The target is a peptidase A2 domain-containing protein from the Terrabacteria group.

Target sequence: MTVNRFFYKLIRGSYQPIIPIGIKFPNFWYPIEVYVDSGAEYTILEAEIAENIGFDYRQGQRTYLRVGDGSLISIYLHQLPIQLGSLQFPCRVGFSKQLNVNFNILGKADVFDQFKVCFTQSQNLLTFTELT

Starting antibody Fv, with heavy (HC) and light (LC) chains each numbered sequentially: VH: QVQLQQSGPRLVRPSQTLSLTCAISGDSINTRYSSWSWIRQSPSRGLEWLGRTYFFRGWRNDYAVSVKSRITVNPDTSRNQFTLQLNSVTPEDTALYYCARGGGSKGESVGAFAYWGQGTLVTVSS VL: QSALTQPASVSGSPGQSITISCTGTSSDEDYDDFVSWYQQHPDKAPKVLLYENSKRPSGVSSRFSGSKSGNTASLTISGLQAEDQADYHCSSRADKNTWVFGGGTKLTVL

Structure prediction before any mutation:
């Protein structure tokens, strides 16, 4: 049973559950910071990331996601390998030009349904434990 | 049933601050997936979205570029209402002002302004 | 700022169908936002007719329909009735967190 631990990141005087992960694009691993969000259905990245490296994100499966202000945004889903601490696993990753928060998001699909995810708020700590 | 009731002065002098209030009934201002907007209407500009407030990991604001330097939209959870403040007004700010609820629950007019206040005609004149 | 262009006026006779267009700017080629439509009678607040391009809220007649192709959304009113005489507005997201309305279309029922 593998346990991966991440401390929260301090942002403008507040500790936020933002962690580093790796995402595998066709030719290389790309490091990125993501907000771990148990309320998000999918992992979502700003499309600018894909655009900056020449990844044609529009080839993914187009779908729609409701976000915190109640609006729907379009996302383009891809199956991409993710590195989370010592773990590598396939994950559905959406790209959107319409993401309206200041963070990329790590969502429930292929993450919360595979791992025990614990937020220990008093210690500013996130842990990911493999399920059997 | 969500209802929006507006109040505030109808005459404002140039260079002063326009202040309007929108009282919410039938739902809470911090309801998930909802946002609370101010929209104005004039013969020369038609409908013009001005700004909003909503609750998502704290209170957030978004403002139209045209008014961003002069506008503030504030929630008041204790009174279940939100306010518009528009500083340094000129006669060009004369318009019919509406408050409106954007977003909504699943199965409602998602991504649209489904609930509107009654409108307040504000005149900016000496 | 994004802009939405509507015809200033349209007219039709009772029983006919009419269509009102709402076109984004050419800078919106990647624009993939939903459009909503509003009906406004004189001295009344706007009332939502359609959201998400074509969905009708409860209580809106099936005579109102919508579509979107590329940068152009369309509102179609079939079986035109005298009570349909009103102003019609489209709206869409201008940026990630801001909205814009079209200039409005005055519908006259002849």
């Amino acid at each position: 049973m593998t346990v991966n631990r991440f401390f929260y990141k301090l942002i403008r005087g507040s500790y936020q559950p933002i962690i580093p992960i790796g995402i595998k694009f066709p030719n290389f691993w790309y490091p990125i910071e993501v907000y771990v969000d148990s309320g998000a259905e999918y992992t979502i990245l700003e499309a600018e990331i894909a655009e900056n490296i020449g990844f044609d994100y529009r080839q993914g499966q187009r779908t729609y996601l409701r976000v915190g202000d109640g609006s729907l945004i379009s996302i383009y889903l891809h199956q991409l390998p993710i590195q989370l601490g010592s773990l590598q696993f396939p994950c559905r990753v959406g790209f959107s030009k319409q993401l309206n928060v200041n963070f990329n998001i790590l969502g429930k699909a292929d993450v919360f349904d595979q791992f025990k995810v614990c937020f220990t708020q008093s210690q500013n700590l996130l842990t990911f434990t493999e399920l059997t | 049933q969500v209802q929006l009731q507006q109040s505030g002065p109808r005459l404002v002098r140039p260079s002063q601050t326009l202040s309007l209030t929108c009282a919410i009934s039938g739902d809470s201002i911090n309801t998930r997936y909802s946002s609370w907007s101010w929209i104005r209407q004039s013969p020369s500009r038609g409908l013009e979205w001005l700004g909003r407030t909503y609750f998502f990991r704290g209170w957030r604001n978004d403002y139209a570029v045209s008014v961003k330097s002069r506008i503030t939209v504030n929630p008041d959870t204790s009174r279940n209402q939100f306010t518009l403040q528009l500083n340094s007004v000129t006669p060009e700010d004369t318009a019919l002002y509406y408050c409106a609820r954007g977003g909504g629950s699943k199965g409602e007019s998602v991504g649209a302004f489904a609930y509107w206040g009654q409108g307040t005609l504000v005149t900016v004149s000496s | 700022q994004s802009a939405l262009t509507q015809p200033a006026s349209v007219s039709g006779s009772p029983g006919q169908s009419i269509t009102i267009s709402c076109t984004g700017t050419s800078s919106d080629e990647d624009y993939d936002d939903f459009v909503s439509w509003y009906q406004q009678h004189p001295d009344k607040a706007p009332k939502v007719l359609l959201y998400e391009n074509s969905k009708r809220p409860s209580g809106v007649s099936s005579r109102f329909s919508g579509s979107k192709s590329g940068n152009t959304a369309s509102l179609t009113i079939s079986g035109l009735q005298a009570e349909d005489q009103a102003d019609y507005h489209c709206s869409s997201r201008a940026d990630k967190n801001t909205w814009v309305f079209g200039g409005g279309t005055k519908l006259t029922v002849l």

Every structure and outcome below was computed, and none was measured.

## Mutant 1: CDRs H1, H2 and L3

HC Y33W/Y54R with LC N97K was computed to be unfavorable against the starting design. HC Y33 had rested on target R66, V67, G68 and G70, HC Y54 had touched target D69, and LC N97 had hydrogen-bonded to target N100. Arginine near an aspartate might look attractive, but the mutant could not be placed reliably, leaving the cause open.

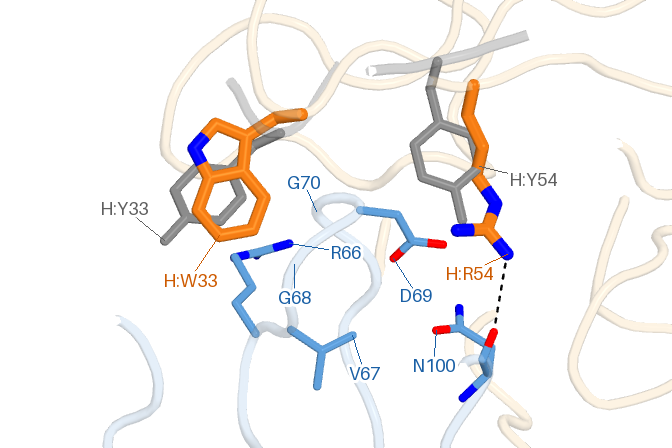
HC Y33W/Y54R near target R66–G70 and N100, with old side chains gray, new ones orange and target residues blue. Throughout, dashed lines are the polar contacts of just the one model drawn; the text follows the consensus of the predictions, so the two can differ.

## Mutant 2: CDRs H1 and H2

With HC S35K/F56S, predicted affinity fell. HC S35 had grazed target D69, while HC F56 had covered target G68 and V101. The new binding geometry was uncertain, but serine may have offered too little nonpolar surface, or the long lysine may have lacked room.

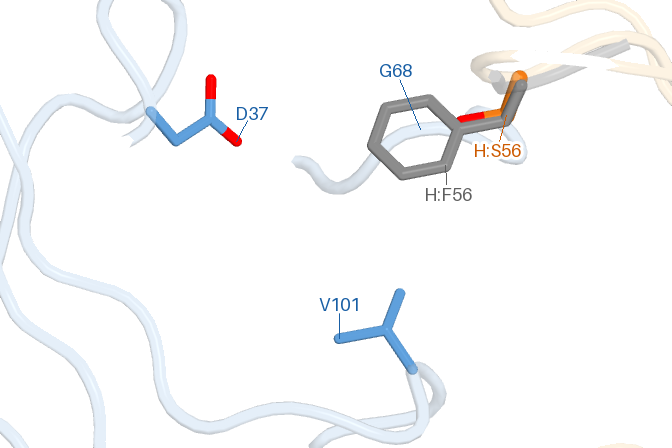
HC F56S, overlaid on the earlier pose, near target D37, G68 and V101.

## Mutant 3: CDRs H1 and L1

HC Y33F with LC D30E was predicted to be tolerated, without a gain, so the starting design remained the current lead. Phenylalanine preserved the ring that had lain against target R66–G68, and glutamate preserved the charge that had paired with target R58 and K97. Whether those contacts survived was unclear, as the modelled pose was unreliable.

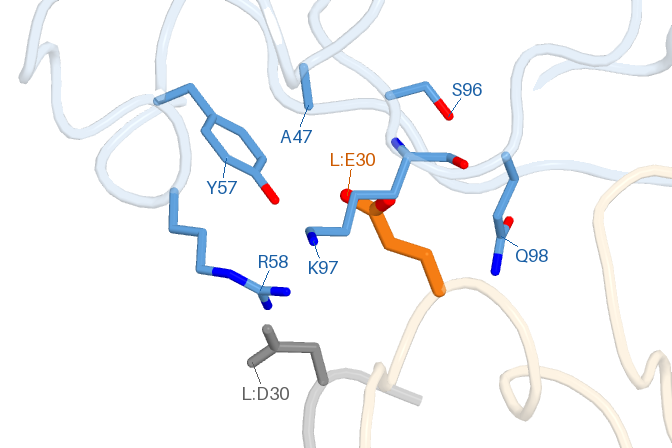
LC D30E, overlaid on the earlier pose, near target Y57, R58, K97 and Q98.

## Mutant 4: CDRs H3 and L3

HC G103Q with LC N97H left computed binding about level and was not kept. HC Q103 leaned on target G70, which glycine had only brushed, and LC H97 touched target N100 without the old hydrogen bond. Elsewhere, LC D33 and R93 lost hydrogen bonds to target Q98 and L72, respectively. Gains and losses may have cancelled.

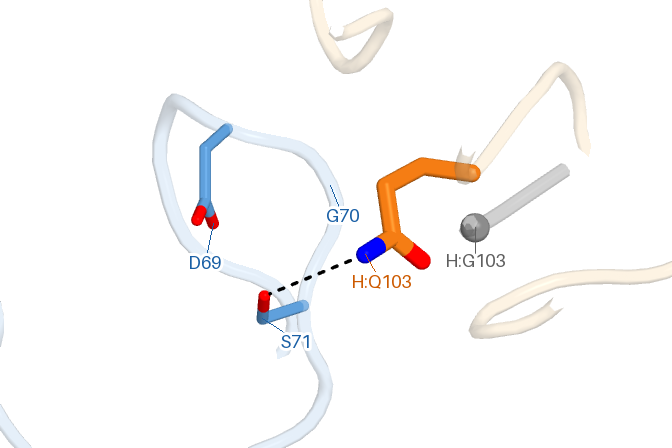
HC G103Q beside target D69, G70 and S71.

## Mutant 5: neighbors in CDR H2

With HC F56V/R57F, predicted affinity rose, and this mutant became the current lead. HC R57 had touched target Y35 and formed a salt bridge with target D37. Phenylalanine gave up that charge pair but contacted target Y35, D37, V101, F103 and I105, a largely hydrophobic patch well suited to an aromatic ring.

The smaller HC V56 stayed against target G68 but no longer reached V101. The new ring's broader packing plausibly drove the gain, although neither edit was tried alone.

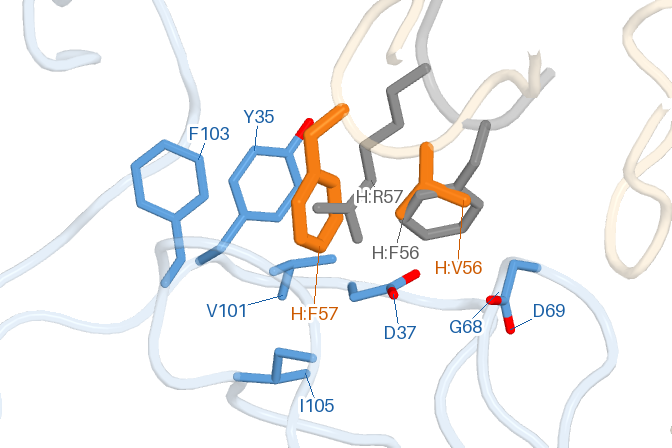
HC F56V/R57F with target Y35, D37, G68, V101, F103 and I105.

## Mutant 6: CDRs H2, L1 and L2

HC R60N with LC Y31T/E52P was predicted to be severely damaging. In the current lead, HC R60 lay against target V101, LC Y31 against target K97 and Q98, and LC E52 against target L72. No dependable pose emerged. Shorter side chains may have lost reach, and proline may have distorted its loop.

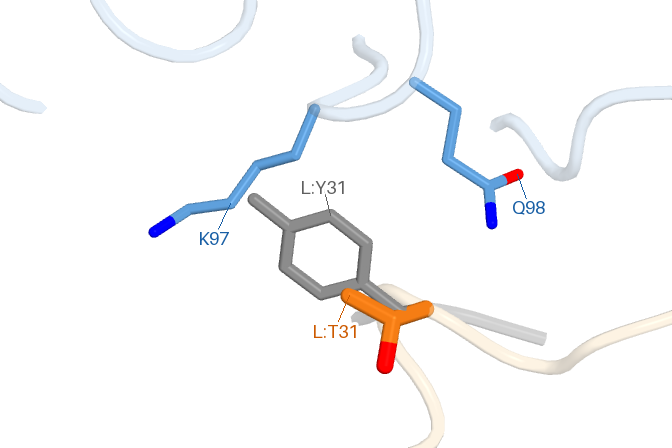
LC Y31T beside target K97 and Q98.

## Mutant 7: two positions in CDR H1

HC R32T/S34R sent computed binding sharply down. HC R32 had formed a salt bridge with target D37 and a hydrogen bond to the backbone of target G39, while HC S34 had skimmed target G68–G70. Threonine cannot make that bridge, and the relocated arginine may have crowded the target's turn, though the model was too uncertain to show this.

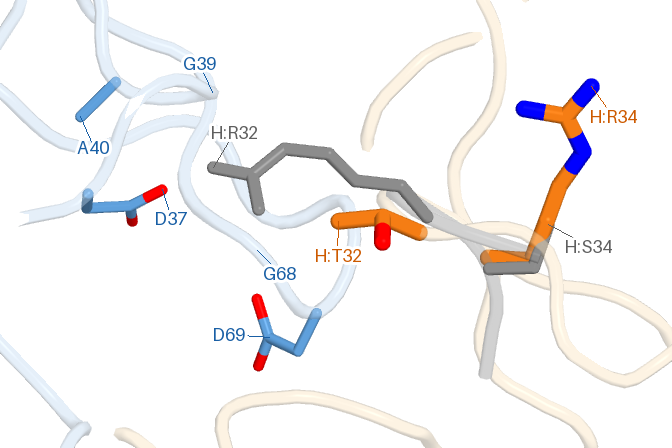
HC R32T/S34R near target D37, G39, G68 and D69.

## Mutant 8: CDRs H3 and L2

HC G104L with LC E52S was expected to hurt badly. HC G104 had sat at the edge of target R66 and G70, where leucine might not fit, and LC E52 had contacted target L72. Both replacements of LC E52 had now accompanied large losses, but each came with other edits and without a trustworthy pose.

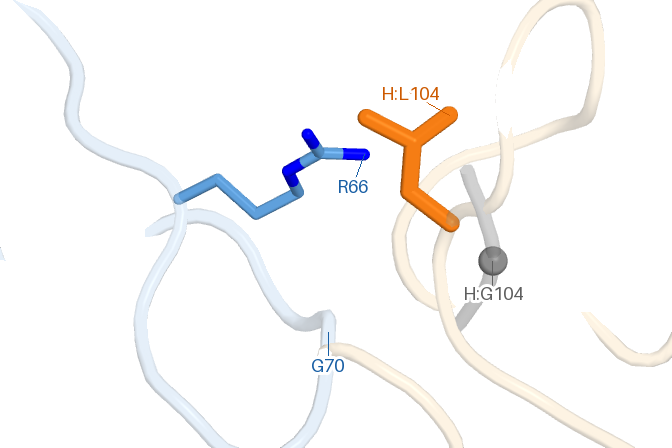
HC G104L, overlaid on the earlier pose, near target R66 and G70.

## Mutant 9: a tyrosine and two aspartates

For HC Y33F with LC D30L/D32L, predicted affinity fell steeply. LC D30 and D32 had formed salt bridges with target R58 and R62, plus hydrogen bonds to target Y57 and Y64. A leucine side chain can make neither. The new contacts were unresolved, but since HC Y33F had been tolerated in mutant 3, removing the acids was the likelier cause.

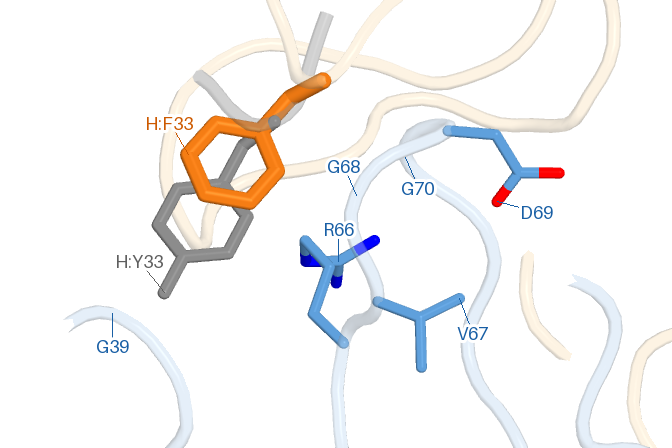
HC Y33F beside target G39 and R66–G70.

## Mutant 10: CDRs H1, H2 and L1

HC Y33N/R60F with LC D32T was computed to be strongly unfavorable. The edits removed the ring lying along target R66–G68, the arginine touching target V101, and the charge paired with target R62. Any of these could have mattered, and the model offered no clear arrangement to separate them.

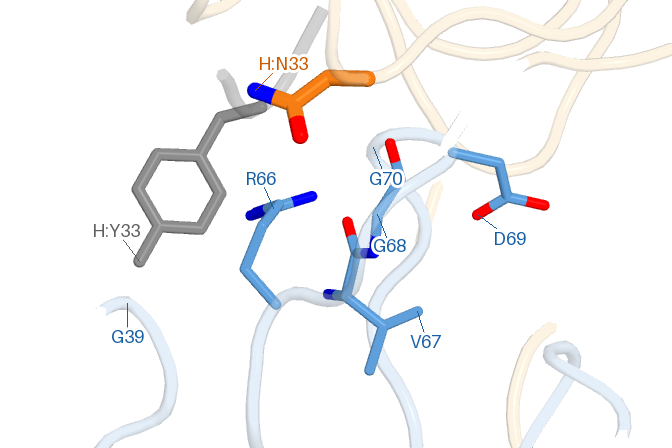
HC Y33N near target G39 and R66–G70.

## Mutant 11: two HC tyrosines

Computed binding went down with HC Y33S/Y54F. HC S33 made backbone hydrogen bonds with target G68 and G70 but lost the tyrosine's packing and its hydrogen bond to target G39. HC F54 still touched target D69, while LC N97 lost its bond to target N100. This suggested that backbone pairing could not substitute for a ring at HC 33, though the edit was not isolated.

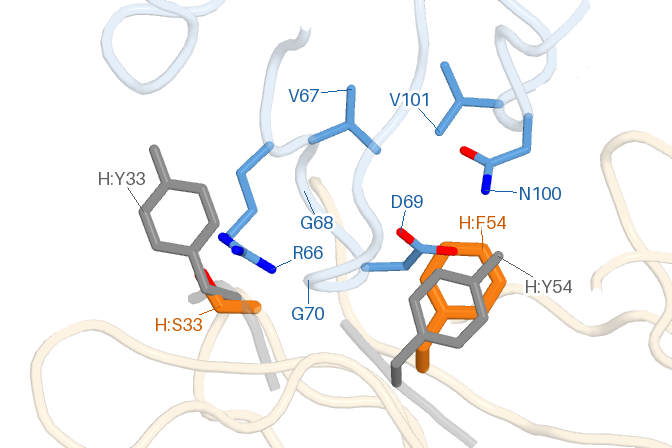
HC Y33S/Y54F with target R66–G70, N100 and V101.

## Mutant 12: CDRs H1 and H3

HC R32H/V110I was predicted to be highly damaging. Histidine, shorter and mostly neutral, was probably a poor substitute for the arginine paired with target D37, echoing mutant 7. HC V110 had rested on target R66, where even one extra carbon might crowd. Without a reliable structure, neither idea could be checked.

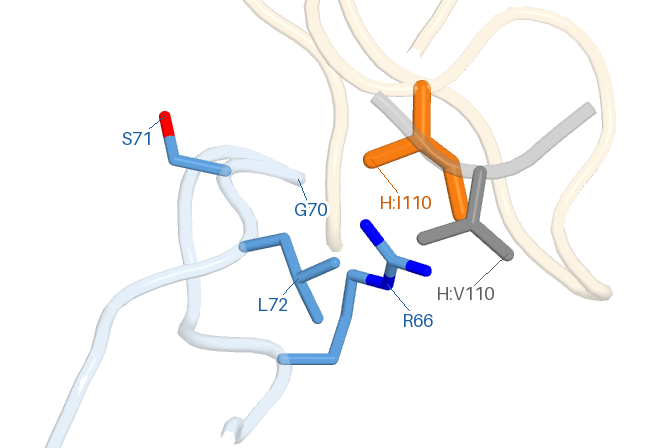
HC V110I near target R66, G70, S71 and L72.

## Mutant 13: CDRs H2, H3 and L1

HC R60Y/V110Q with LC D33H was expected to hurt greatly. The original residues had contacted target V101, R66 and Q98, respectively; where their replacements sat was unclear. Asparagine, phenylalanine and tyrosine at HC 60 had now all accompanied large losses, hinting that arginine mattered beyond its one packing partner.

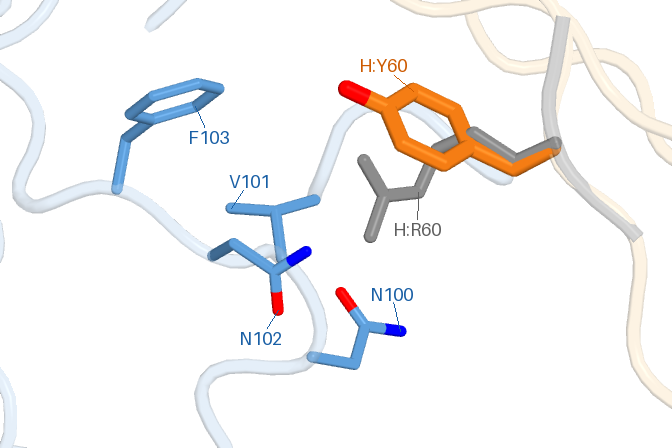
HC R60Y, overlaid on the earlier pose, near target N100–F103.

## Mutant 14: CDRs H3 and L1

HC G102I with LC D33E was predicted to be advantageous and became the current lead. HC I102 reached target G70, where glycine had made no steady contact. The longer LC E33 exchanged a hydrogen bond to target Q98 for a salt bridge with target R62, plus packing and a hydrogen bond with target Y64.

Hydrogen bonds also appeared from HC S34, S35 and G111 to the backbones of target G68, D69 and G70, respectively. A better-seated turn may have outweighed the losses: HC Y33's packing against target G70, and LC D30's bonds to target Y57 and R58.

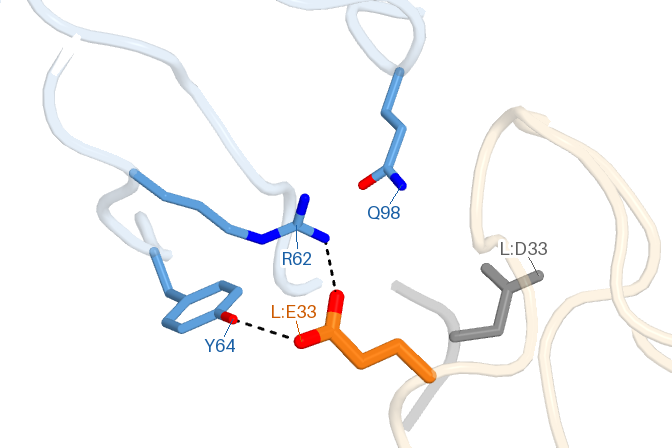
LC D33E with target R62, Y64 and Q98.

## Mutant 15: CDRs H1, L1 and L3

With HC Y33F and LC E33Y/N97S, computed binding went up, and all three edits were kept. HC F33 retained the packing along target R66–G68 and the backbone bond to G68, so the hydroxyl seemed dispensable. LC Y33 left target R62 and Y64 to lie against target Q98. LC S97, like the asparagine in the current lead, only brushed target N100.

Elsewhere, HC Y54 gained a hydrogen bond to target N100, and LC D28 a salt bridge with target R58. LC E29 shifted from target K97 and Q98 to R62, while LC D30 lost a bridge to that arginine. This rearrangement may explain the gain, but no single edit could be credited.

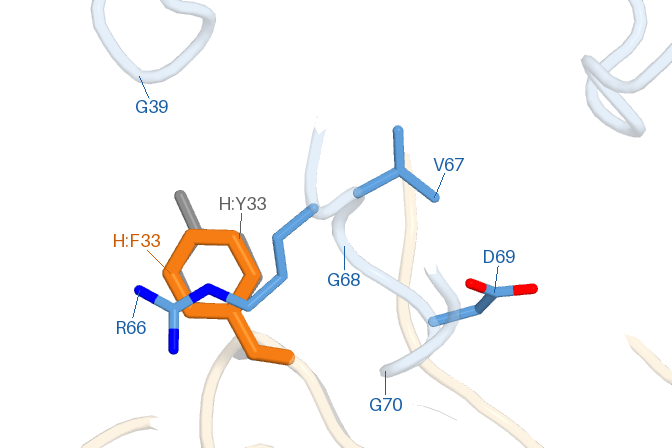
HC Y33F alongside target G39 and R66–G70.

## What the predictions favored

Mutant 15 was the best design overall, with predicted binding far above the start. It carried HC Y33F/F56V/R57F/G102I and LC D33Y/N97S.

Final design: VH: QVQLQQSGPRLVRPSQTLSLTCAISGDSINTRFSSWSWIRQSPSRGLEWLGRTYFVFGWRNDYAVSVKSRITVNPDTSRNQFTLQLNSVTPEDTALYYCARIGGSKGESVGAFAYWGQGTLVTVSS VL: QSALTQPASVSGSPGQSITISCTGTSSDEDYDYFVSWYQQHPDKAPKVLLYENSKRPSGVSSRFSGSKSGNTASLTISGLQAEDQADYHCSSRADKSTWVFGGGTKLTVL

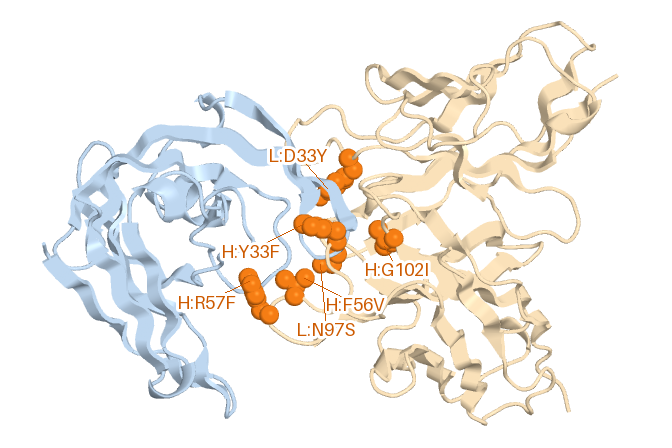
The final complex, with the target pale blue, the binder pale orange and side chains changed from the start as orange spheres.

The predictions favored a close grip on target R66–G70: phenylalanine or tyrosine at HC 33, small serines at HC 34 and 35 bonding to the target backbone, HC R52 and Y54 against target D69, and aliphatic HC I102 and V110. The hydrophobic patch around target Y35, V101, F103 and I105 suited phenylalanine at HC 57, with valine beside it.

On the LC, they favored acids at 28 and 30 facing target R58, and aromatic rings at 33 and 34 against target Q98, Y64 and L72.

Because edits always came in groups, the warnings are tentative. The predictions argued against replacing HC R32, R60 or V110 or LC E52, putting a small polar residue at HC 33, and turning the CDR L1 acids into leucines opposite the target's arginines.